Target, DUF5675 domain-containing protein: MKLILERIASDEESTLGKLYLEDVFGGGRAFLCYVCEDEFRKQKVPGETRIPATGPGKPYRLGLKPIGSSRFDAPYQAKFGRAFHKGMIQLLDVPGFTEILIHIGNTQGDTAGCLLLGTGWARDGGGHYMVTNSTAAYRRVYPMIGEAIPCEIVTLSIIDLDGRGRKGQAA

Starting antibody Fv, numbered sequentially along each chain: VH: EVQLVQSGAEVKKPGASVKVSCKASGYTFTDYYMHWVRQAPGQGLEWIGGIDPGYGKTIYRRKFQGRVTMTADTSTSTVYMELSSLRSEDTAVYYCARLLNGSFTYWGQGTLVTVSS VL: DVQVTQSPSSLSASVGDRVTITCRSSQSIYSQYFENEASWYLHKPGKAPQLLIYEDDQRASGVPDRFSGSGSGTDFTLTISSLQPEDFATYYCMQDENLRFTFGQGTKVEIK

Predicted starting complex, target first:
């Protein structure tokens, strides 16, 4: 399974993107949801909250964290049931970051660079990007990714289309 | 079909204990948390606590901590709530309810517990 | 613990009336895991409570479309667009704080 996150807009504290599933036979892709990458604001150093975009041919692999290894497990099992929640989805081997998870949230997470899913997006009271209807997006997208991980290699490419890190791009 | 069937009405004296049962059917018993909610006469609904029947892990409202014990028997798909040191204020209808999506979709029929001297 | 207050505590209404019940929590930042969410229940004497609305605005299975939920943060609303004879009951909101639940005190809807 090949996933693509396109970063389409950003400011100093937030990044809005679109998540796609790539067609297995190539050429097409299906839009899944919006993504907000957000920063845990406890004791932050500005400017270094965003995980690196992937290089050519080096996407992140996704994995499931073992049940009991995340503080999210008990609340998520209670909310969705054990048939649904098989562990948190994690991006593996992210340079300079640990515990990069896909989870529910609108504007804040516990760790910098986590991916917050939404069916839509908005701006918060400070003018930063946020996602909306995060629970609905998570309920739809999580089973697709979580059920694939035990059976096949699942990868996520991250592409900067927001005018950062791209040489010669128009936006 | 999901069903939660509770034990019958109980009459107890102050200082006694009561143990109410809730038998589940129509789903995988260990996949969902089971909670207990009560309603005293003339009062609203009050959450008591819950149990993960797969691991026996419990969470109780602070007001009931030390007086309530919840257990589960996976061989009979039954949860139990035991409330000790009963007082007249514990007179209520007690419900078991299955948790999903942050809400209680399925409820037992209720068990009246009366505490009178 | 979160405190949950419903308004009004009771009301009298006629069949066909629009009814609005509000629910307010004492805390706006209770969940580090989820969005802020409320659920709504209908309760009639001698019957088990019935789930009407979950996750703020999602109707439970079999619930008529005259029931709707809205709100966010600490303020949530249940609306009955056209009250029916079977809707005279007590209504409760509930909020979740890390698997610890708090019901509002209830709103009794009575025949005028």
């Amino acid at each position: 399974m090949k996933l693509i996150l396109e970063r389409i807009a950003s400011d100093e504290e937030s990044t809005l993107g679109k998540l796609y599933l790539e067609d297995v036979f190539g050429g097409g892709r299906a839009f899944l949801c919006y993504v907000c990458e957000d920063e845990f604001r406890k004791q932050k150093v500005p400017g270094e909250t965003r995980i690196p975009a992937t290089g050519p041919g080096k996407p992140y692999r996704l994995g499931l964290k073992p049940i009991g290894s995340s503080r999210f497990d008990a609340p998520y099992q209670a909310k969705f049931g054990r048939a649904f929640h098989k562990g948190m989805i994690q991006l593996l081997d992210v340079p300079g970051f640990t515990e990069i998870l896909i989870h529910i949230g609108n504007t804040q997470g516990d760790t910098a660079g986590c991916l917050l899913l939404g069916t839509g997006w908005a701006r918060d009271g400070g003018g930063h990007y946020m996602v909306t209807n995060s629970t609905a997006a998570y309920r739809r997208v999580y089973p697709m990714i979580g059920e694939a991980i035990p059976c096949e290699i699942v990868t996520l490419s991250i592409i900067d289309l927001d005018g950062r890190g791209r040489k010669g791009q128009a936006a | 079909e999901v069903q939660l069937v509770q034990s019958g009405a109980e009459v107890k004296k102050p200082g006694a204990s009561v143990k109410v049962s809730c038998k589940a059917s129509g789903y995988t018993f260990t996949d969902y948390y089971m909670h207990w909610v009560r309603q005293a006469p003339g009062q609203g609904l009050e959450w008591i606590g819950g149990i993960d029947p797969g691991y026996g892990k419990t969470i109780y409202r602070r007001k009931f901590q030390g007086r309530v014990t919840m257990t589960a028997d996976t061989s009979t798909s039954t949860v139990y709530m035991e409330l000790s040191s009963l007082r007249s204020e514990d007179t209520a209808v007690y419900y078991c309810a299955r948790l999903l999506n942050g809400s209680f979709t399925y409820w037992g029929q209720g068990t009246l517990v009366t505490v009178s001297s | 613990d979160v405190q949950v207050t419903q308004s009004p505590s009771s009301l009298s209404a006629s069949v066909g009336d629009r009814v609005t019940i509000t629910c307010r929590s004492s805390q706006s930042i209770y969940s580090q895991y989820f969005e802020n969410e409320a659920s709504w229940y209908l309760h009639k004497p001698g019957k088990a409570p019935q789930l009407l609305i979950y996750e703020d605005d999602q109707r439970a299975s079999g619930v008529p479309d005259r029931f709707s939920g809205s709100g966010s943060g600490t303020d949530f609303t249940l609306t009955i667009s056209s009250l029916q004879p079977e809707d005279f009951a007590t209504y409760y909101c509930m909020q979740d704080e890390n698997l610890r639940f708090t019901f509002g005190q209830g709103t009794k809807v009575e025949i005028k």

All structures and effects on binding described here are computed predictions, not experimental measurements.

## Light-chain Glu35

Problem: Light-chain Glu35 hydrogen-bonds to the target's Asn106, Thr135 and Ser134 backbone. What does Glu35→Tyr do?

Solution: The candidate ranks worse than the starting design and is set aside. It has no reliable bound structure, though a bulky, neutral ring may suit this polar site poorly.

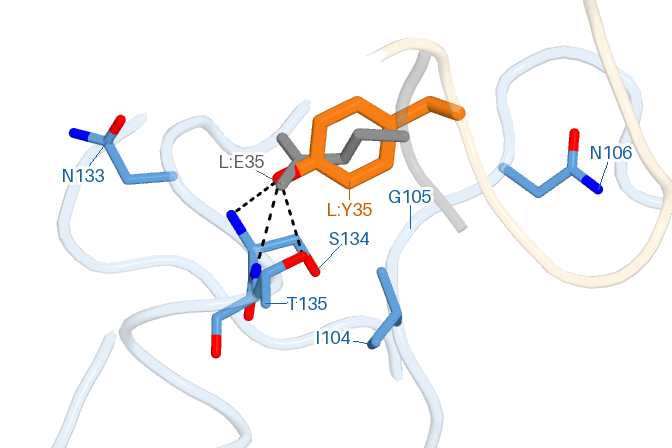
Light-chain Glu35→Tyr beside target Asn106, Ser134 and Thr135, with the old side chain gray, the new one orange and target residues blue. The close-ups each come from a single predicted structure, whose polar contacts are dashed; the text follows the consensus of the predictions, so the two can differ.

## Heavy-chain Asp52

Problem: Heavy-chain Asp52 forms a salt bridge with target Arg82. How does Asp52→Ile fare?

Solution: It is expected to reduce affinity, so Asp52 stays. The new contacts are uncertain, but a branched hydrocarbon is plausibly a poor partner for arginine's charged tip.

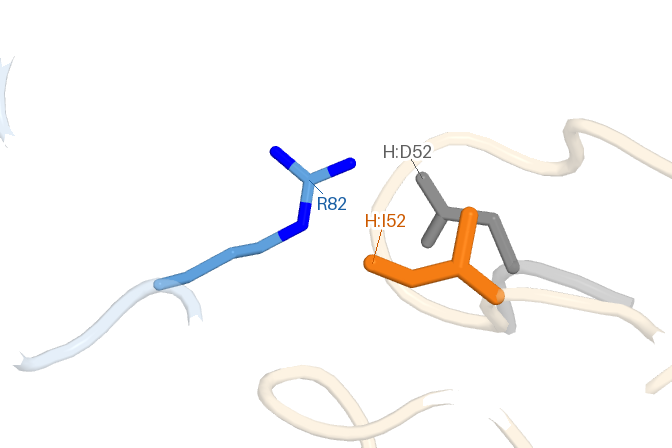
Heavy-chain Asp52→Ile near target Arg82, overlaid on the earlier design's pose.

## Light-chain Gln32

Problem: What happens with light-chain Gln32→Pro, where the glutamine hydrogen-bonds to target Arg71?

Solution: The ranking is about the same, and the starting design is retained. Proline only grazes target Arg71, Phe72 and Ile104, while light-chain Phe34 loses its contact with that isoleucine. The glutamine's hydrogen bond appears dispensable.

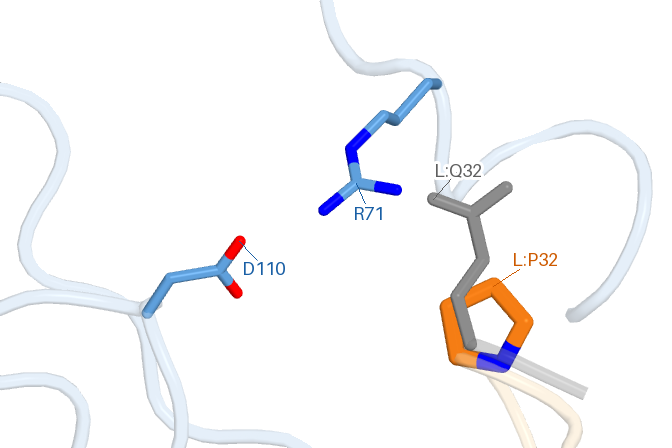
Light-chain Gln32→Pro with target Arg71 and Asp110.

## Heavy-chain Tyr33 and light-chain Glu55

Problem: Heavy-chain Tyr33 rests against target Ala78, and light-chain Glu55 forms salt bridges with target Lys79 and Arg139. What follows from heavy-chain Tyr33→Glu / light-chain Glu55→Asp?

Solution: The pair ranks worse and is dropped. Its placement on the target is uncertain. Either a charge beside the nonpolar alanine or aspartate's shorter reach could be responsible.

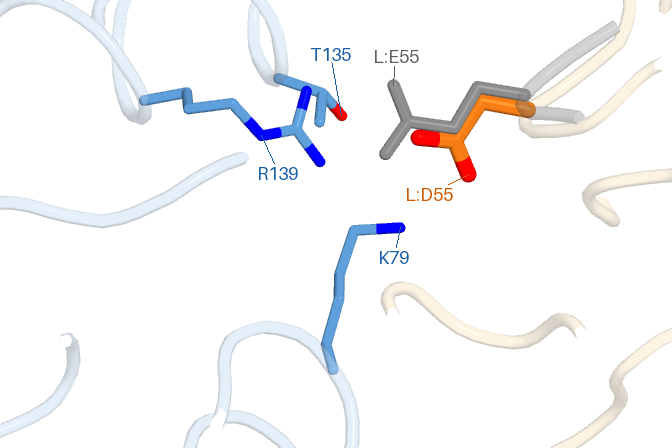
Light-chain Glu55→Asp near target Lys79, Thr135 and Arg139, overlaid on the earlier design's pose.

## Glutamate at heavy-chain 52

Problem: Heavy-chain Asp52→Glu lengthens the acid that pairs with target Arg82. Does length matter?

Solution: This candidate ranks worse, leaving Asp52 in place. No dependable structure explains why, but negative charge alone seems insufficient here.

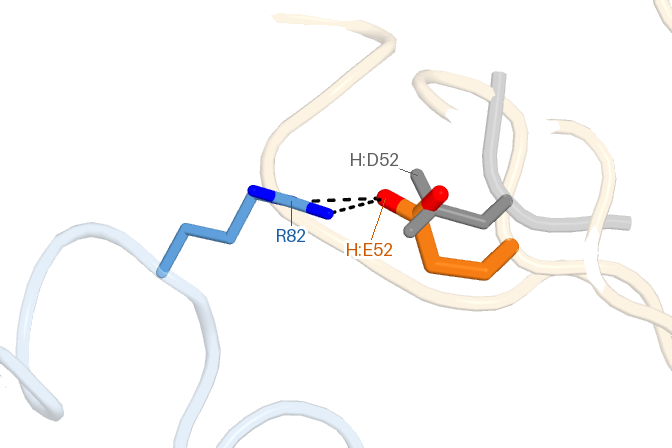
Heavy-chain Asp52→Glu beside target Arg82.

## Heavy-chain Thr30 and light-chain Tyr33

Problem: Heavy-chain Thr30 brushes target Arg82. Light-chain Tyr33 lies against target Arg71, Phe72 and Pro75, with a backbone hydrogen bond to Tyr76. How does heavy-chain Thr30→Glu / light-chain Tyr33→Lys compare?

Solution: Reduced affinity is expected, and neither substitution is kept. The binding geometry is unresolved. Lysine may sacrifice ring packing and repel target Arg71, although its effect cannot be separated from the glutamate's.

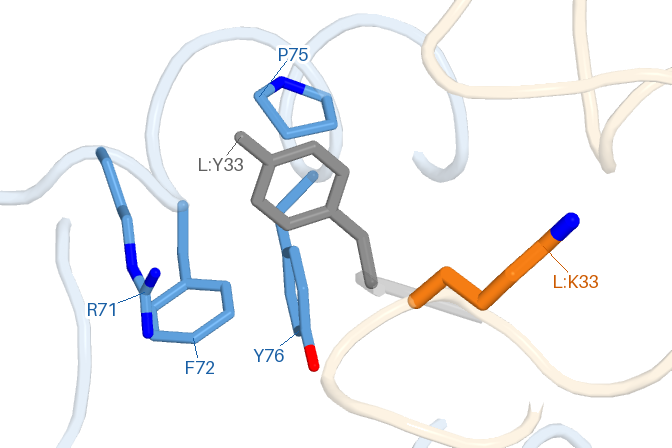
Light-chain Tyr33→Lys with target Arg71, Phe72, Pro75 and Tyr76.

## Phenylalanine at light-chain 33

Problem: Light-chain Tyr33→Phe removes the hydroxyl from the ring lying against target Arg71, Phe72 and Pro75. What is the effect?

Solution: It ranks far better and becomes the best design so far. Phenylalanine keeps that packing and the backbone hydrogen bond to target Tyr76, while light-chain Glu35 gains contact with target Ile104. Such similar contacts hardly explain so large a gain; perhaps the hydroxyl is costly to bury without a partner.

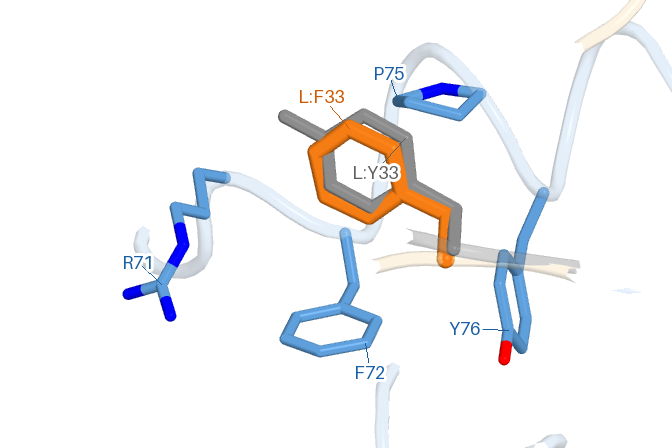
Light-chain Tyr33→Phe with target Arg71, Phe72, Pro75 and Tyr76.

## Heavy-chain Gly54 and light-chain Gln32

Problem: Heavy-chain Gly54 makes no consistent contact with the target, and light-chain Gln32 hydrogen-bonds to target Arg71. What does heavy-chain Gly54→Tyr / light-chain Gln32→Ile do?

Solution: The pair is expected to enhance affinity, and both substitutions carry forward. The tyrosine packs against target Arg82, while the isoleucine lightly touches target Arg71, Phe72, His103 and Ile104. Among other shifts, light-chain Glu35 loses packing with target Ile104 and Asn133. A ring against arginine is a plausible benefit, but neither substitution is tested alone.

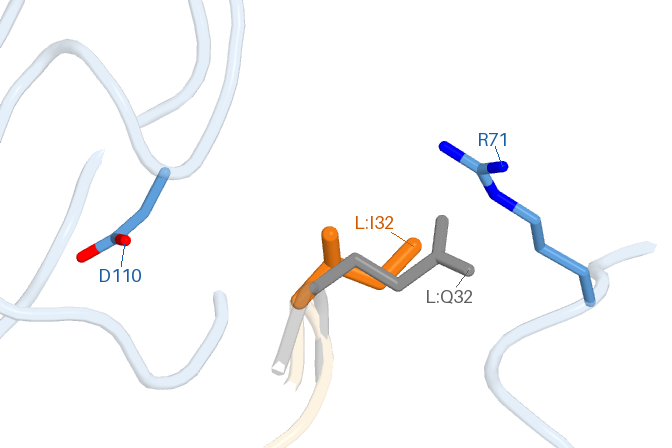
Light-chain Gln32→Ile with target Arg71 and Asp110.

## Heavy-chain Leu99

Problem: In the best design so far, heavy-chain Leu99 just reaches target Ala78. How does the larger side chain of Leu99→Phe fare?

Solution: It ranks far worse, so leucine stays. The complex cannot be modeled with confidence, but a rigid ring may be too bulky for this space.

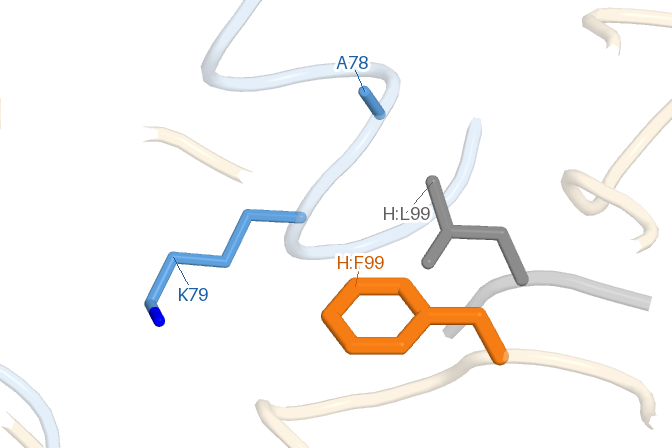
Heavy-chain Leu99→Phe near target Ala78 and Lys79.

## Heavy-chain Tyr33 and Asn101

Problem: Heavy-chain Tyr33 contacts target Ala78, while heavy-chain Asn101 hydrogen-bonds to target Arg139 and, backbone to backbone, to Lys79. What comes of Tyr33→Asn / Asn101→Asp?

Solution: The candidate ranks better and becomes the best design so far. The new asparagine still meets target Ala78, against which heavy-chain Leu99 now packs. The aspartate keeps the backbone bond and forms a salt bridge with target Arg139. That charge pairing may help, though the gain belongs to the two substitutions together.

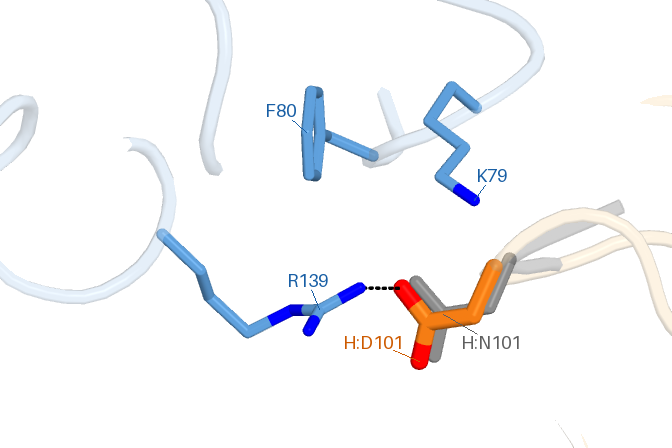
Heavy-chain Asn101→Asp with target Lys79, Phe80 and Arg139.

## Light-chain Glu37

Problem: Light-chain Glu37 makes a salt bridge with target Lys79 and a hydrogen bond to Thr135. What does Glu37→Arg change?

Solution: It is expected to reduce affinity greatly and is discarded. Arginine merely skims target Asn133, and hydrogen bonds disappear between light-chain Phe33 and target Tyr76 and between light-chain Glu35 and target Asn106. Reversing the charge probably turns attraction to target Lys79 into repulsion.

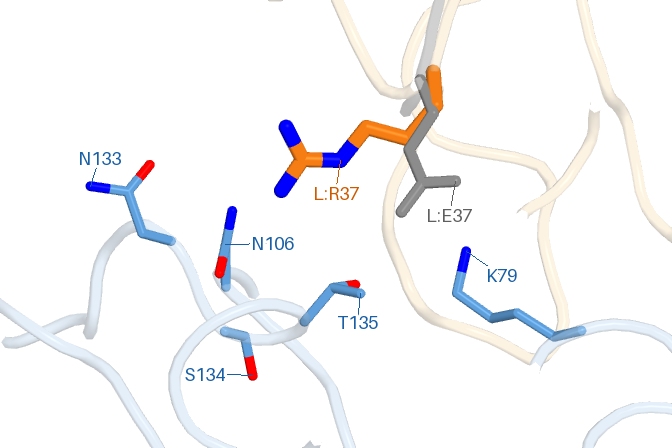
Light-chain Glu37→Arg near target Lys79, Asn133 and Thr135.

## Light-chain Glu35 and Glu55

Problem: Light-chain Glu35 hydrogen-bonds to target Asn106, Ser134 and Thr135, and light-chain Glu55 pairs with target Lys79 and Arg139. How does Glu35→Thr / Glu55→Asp rank?

Solution: It ranks far worse, and both glutamates remain. Threonine sits against target Gly105 and Asn106 without the hydrogen bonds. Aspartate keeps the bridge to target Lys79 and touches Thr135 but loses Arg139. Light-chain Phe33 also loses its packing on target Arg71 and Phe72. The missing charge, the shorter reach or both could account for the drop.

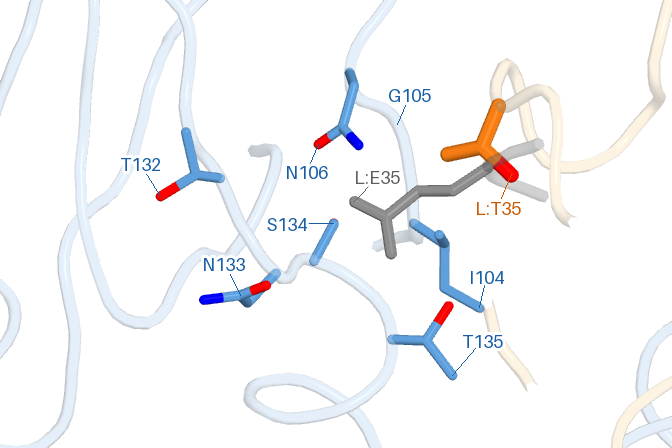
Light-chain Glu35→Thr with target Gly105, Asn106, Ser134 and Thr135.

## Glutamine at heavy-chain 52

Problem: Heavy-chain Asp52→Gln replaces the salt-bridge partner of target Arg82 with a neutral amide. What results?

Solution: Predicted affinity is essentially unchanged, and Asp52 is retained. Glutamine scarcely reaches target Arg82, but heavy-chain Asp31 now forms a salt bridge with that arginine, and heavy-chain Tyr55 hydrogen-bonds to target Gln77. These contacts may compensate. Isoleucine and glutamate were tested in the starting design, so the three replacements are not directly comparable.

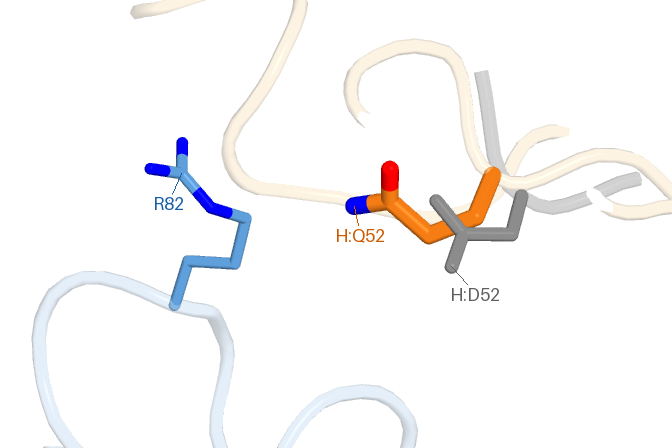
Heavy-chain Asp52→Gln beside target Arg82.

## Aspartate at light-chain 35

Problem: Light-chain Glu35→Asp shortens the acid that hydrogen-bonds to target Asn106, Ser134 and Thr135. How does it compare?

Solution: It ranks about level with the best design so far and is not adopted. Aspartate rests against target Asn106 without those bonds, and light-chain Phe33 and Glu37 lose their hydrogen bonds to target Tyr76 and Thr135, respectively. The contacts do not explain this tolerance; negative charge may matter more here than the exact bonds.

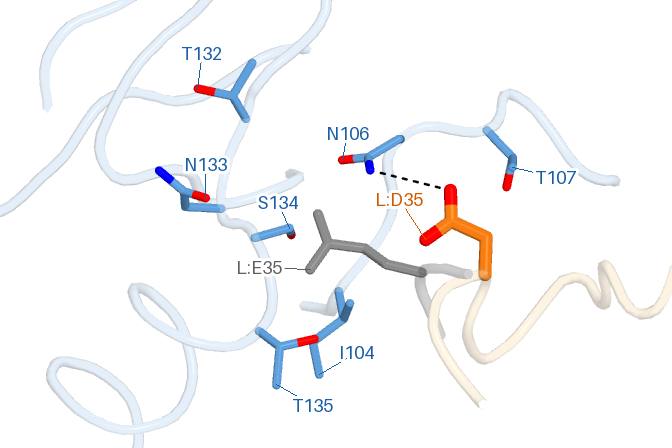
Light-chain Glu35→Asp with target Asn106, Ser134 and Thr135.

## Light-chain Glu37 and Glu55

Problem: Light-chain Glu37 and Glu55 both form salt bridges with target Lys79, and the latter also reaches target Arg139. What happens with Glu37→Ser / Glu55→Thr?

Solution: A large reduction in affinity is expected, so neither is kept. Serine has no lasting contact, threonine only leans on target Thr135, and light-chain Phe33 loses its backbone bond to target Tyr76. Leaving the target's lysine without either acidic partner is the likely cost.

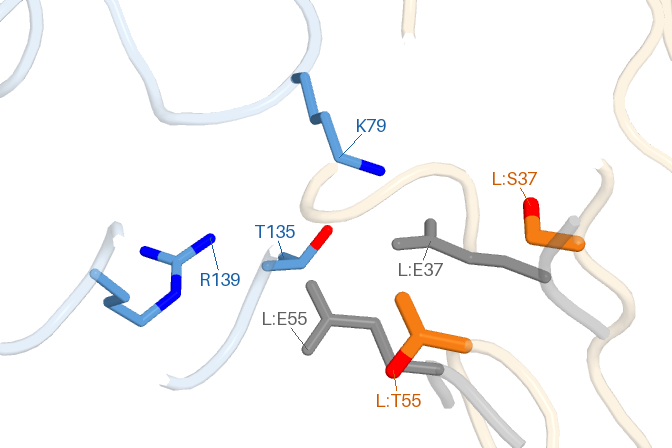
Light-chain Glu37→Ser / Glu55→Thr with target Lys79, Thr135 and Arg139.

## Methionine at heavy-chain 99

Problem: Heavy-chain Leu99 now packs against target Ala78. What does Leu99→Met do?

Solution: The ranking hardly moves, and leucine stays. Methionine keeps the alanine contact, while elsewhere some packing is gained and light-chain Glu55 loses its bridge to target Lys79. A flexible chain may fit where phenylalanine's ring does not.

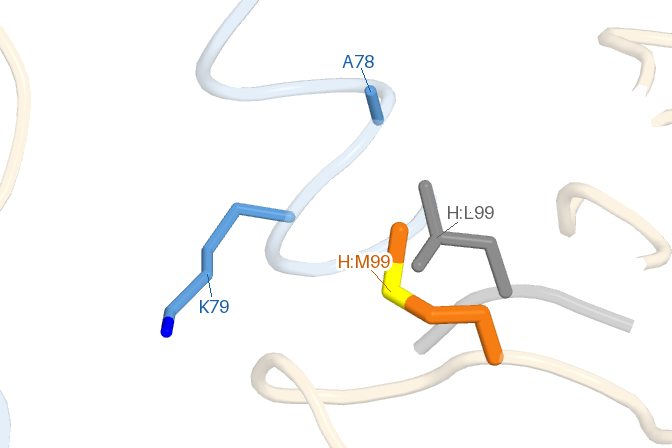
Heavy-chain Leu99→Met near target Ala78 and Lys79.

## The overall best design

The best design combines heavy-chain Tyr33→Asn / Gly54→Tyr / Asn101→Asp with light-chain Gln32→Ile / Tyr33→Phe. It ranks far better than the start, and its interface is predicted with confidence.

Final sequence: VH: EVQLVQSGAEVKKPGASVKVSCKASGYTFTDYNMHWVRQAPGQGLEWIGGIDPYYGKTIYRRKFQGRVTMTADTSTSTVYMELSSLRSEDTAVYYCARLLDGSFTYWGQGTLVTVSS VL: DVQVTQSPSSLSASVGDRVTITCRSSQSIYSIFFENEASWYLHKPGKAPQLLIYEDDQRASGVPDRFSGSGSGTDFTLTISSLQPEDFATYYCMQDENLRFTFGQGTKVEIK

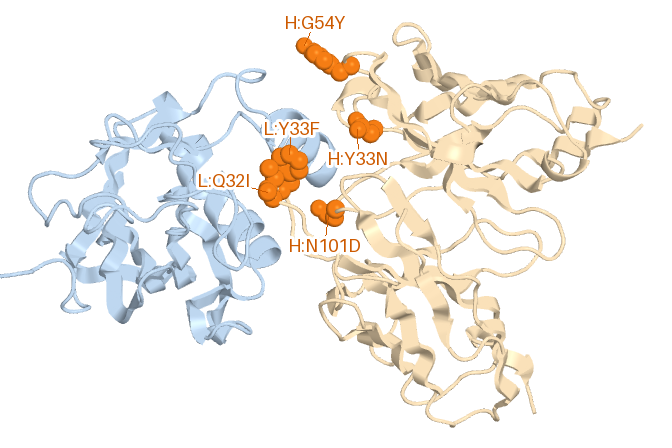
The whole final complex, with the target pale blue, the binder pale orange and side chains that differ from the start as orange spheres.

## What this target wants from a binder

The predictions favor acids facing target Lys79 and Arg139: light-chain Glu37 and Glu55, and heavy-chain Asp101, which arrives together with heavy-chain Asn33. At light-chain 35, beside target Asn106, either glutamate or aspartate serves.

They also favor phenylalanine at light-chain 33, against target Arg71, Phe72 and Pro75, and leucine or methionine at heavy-chain 99, against target Ala78. Around target Arg82, the preferred arrangement has heavy-chain Tyr54 and Tyr55, with aspartate or glutamine at heavy-chain 52. Light-chain 32 appears not to need a hydrogen bond.

The predictions argue against reversing the charge of light-chain Glu37 or neutralizing it together with Glu55, against tyrosine at light-chain 35 or phenylalanine at heavy-chain 99, and against isoleucine or glutamate at heavy-chain 52. Shortening light-chain Glu55 and placing lysine at light-chain 33 also look unfavorable, though that evidence comes only from paired substitutions.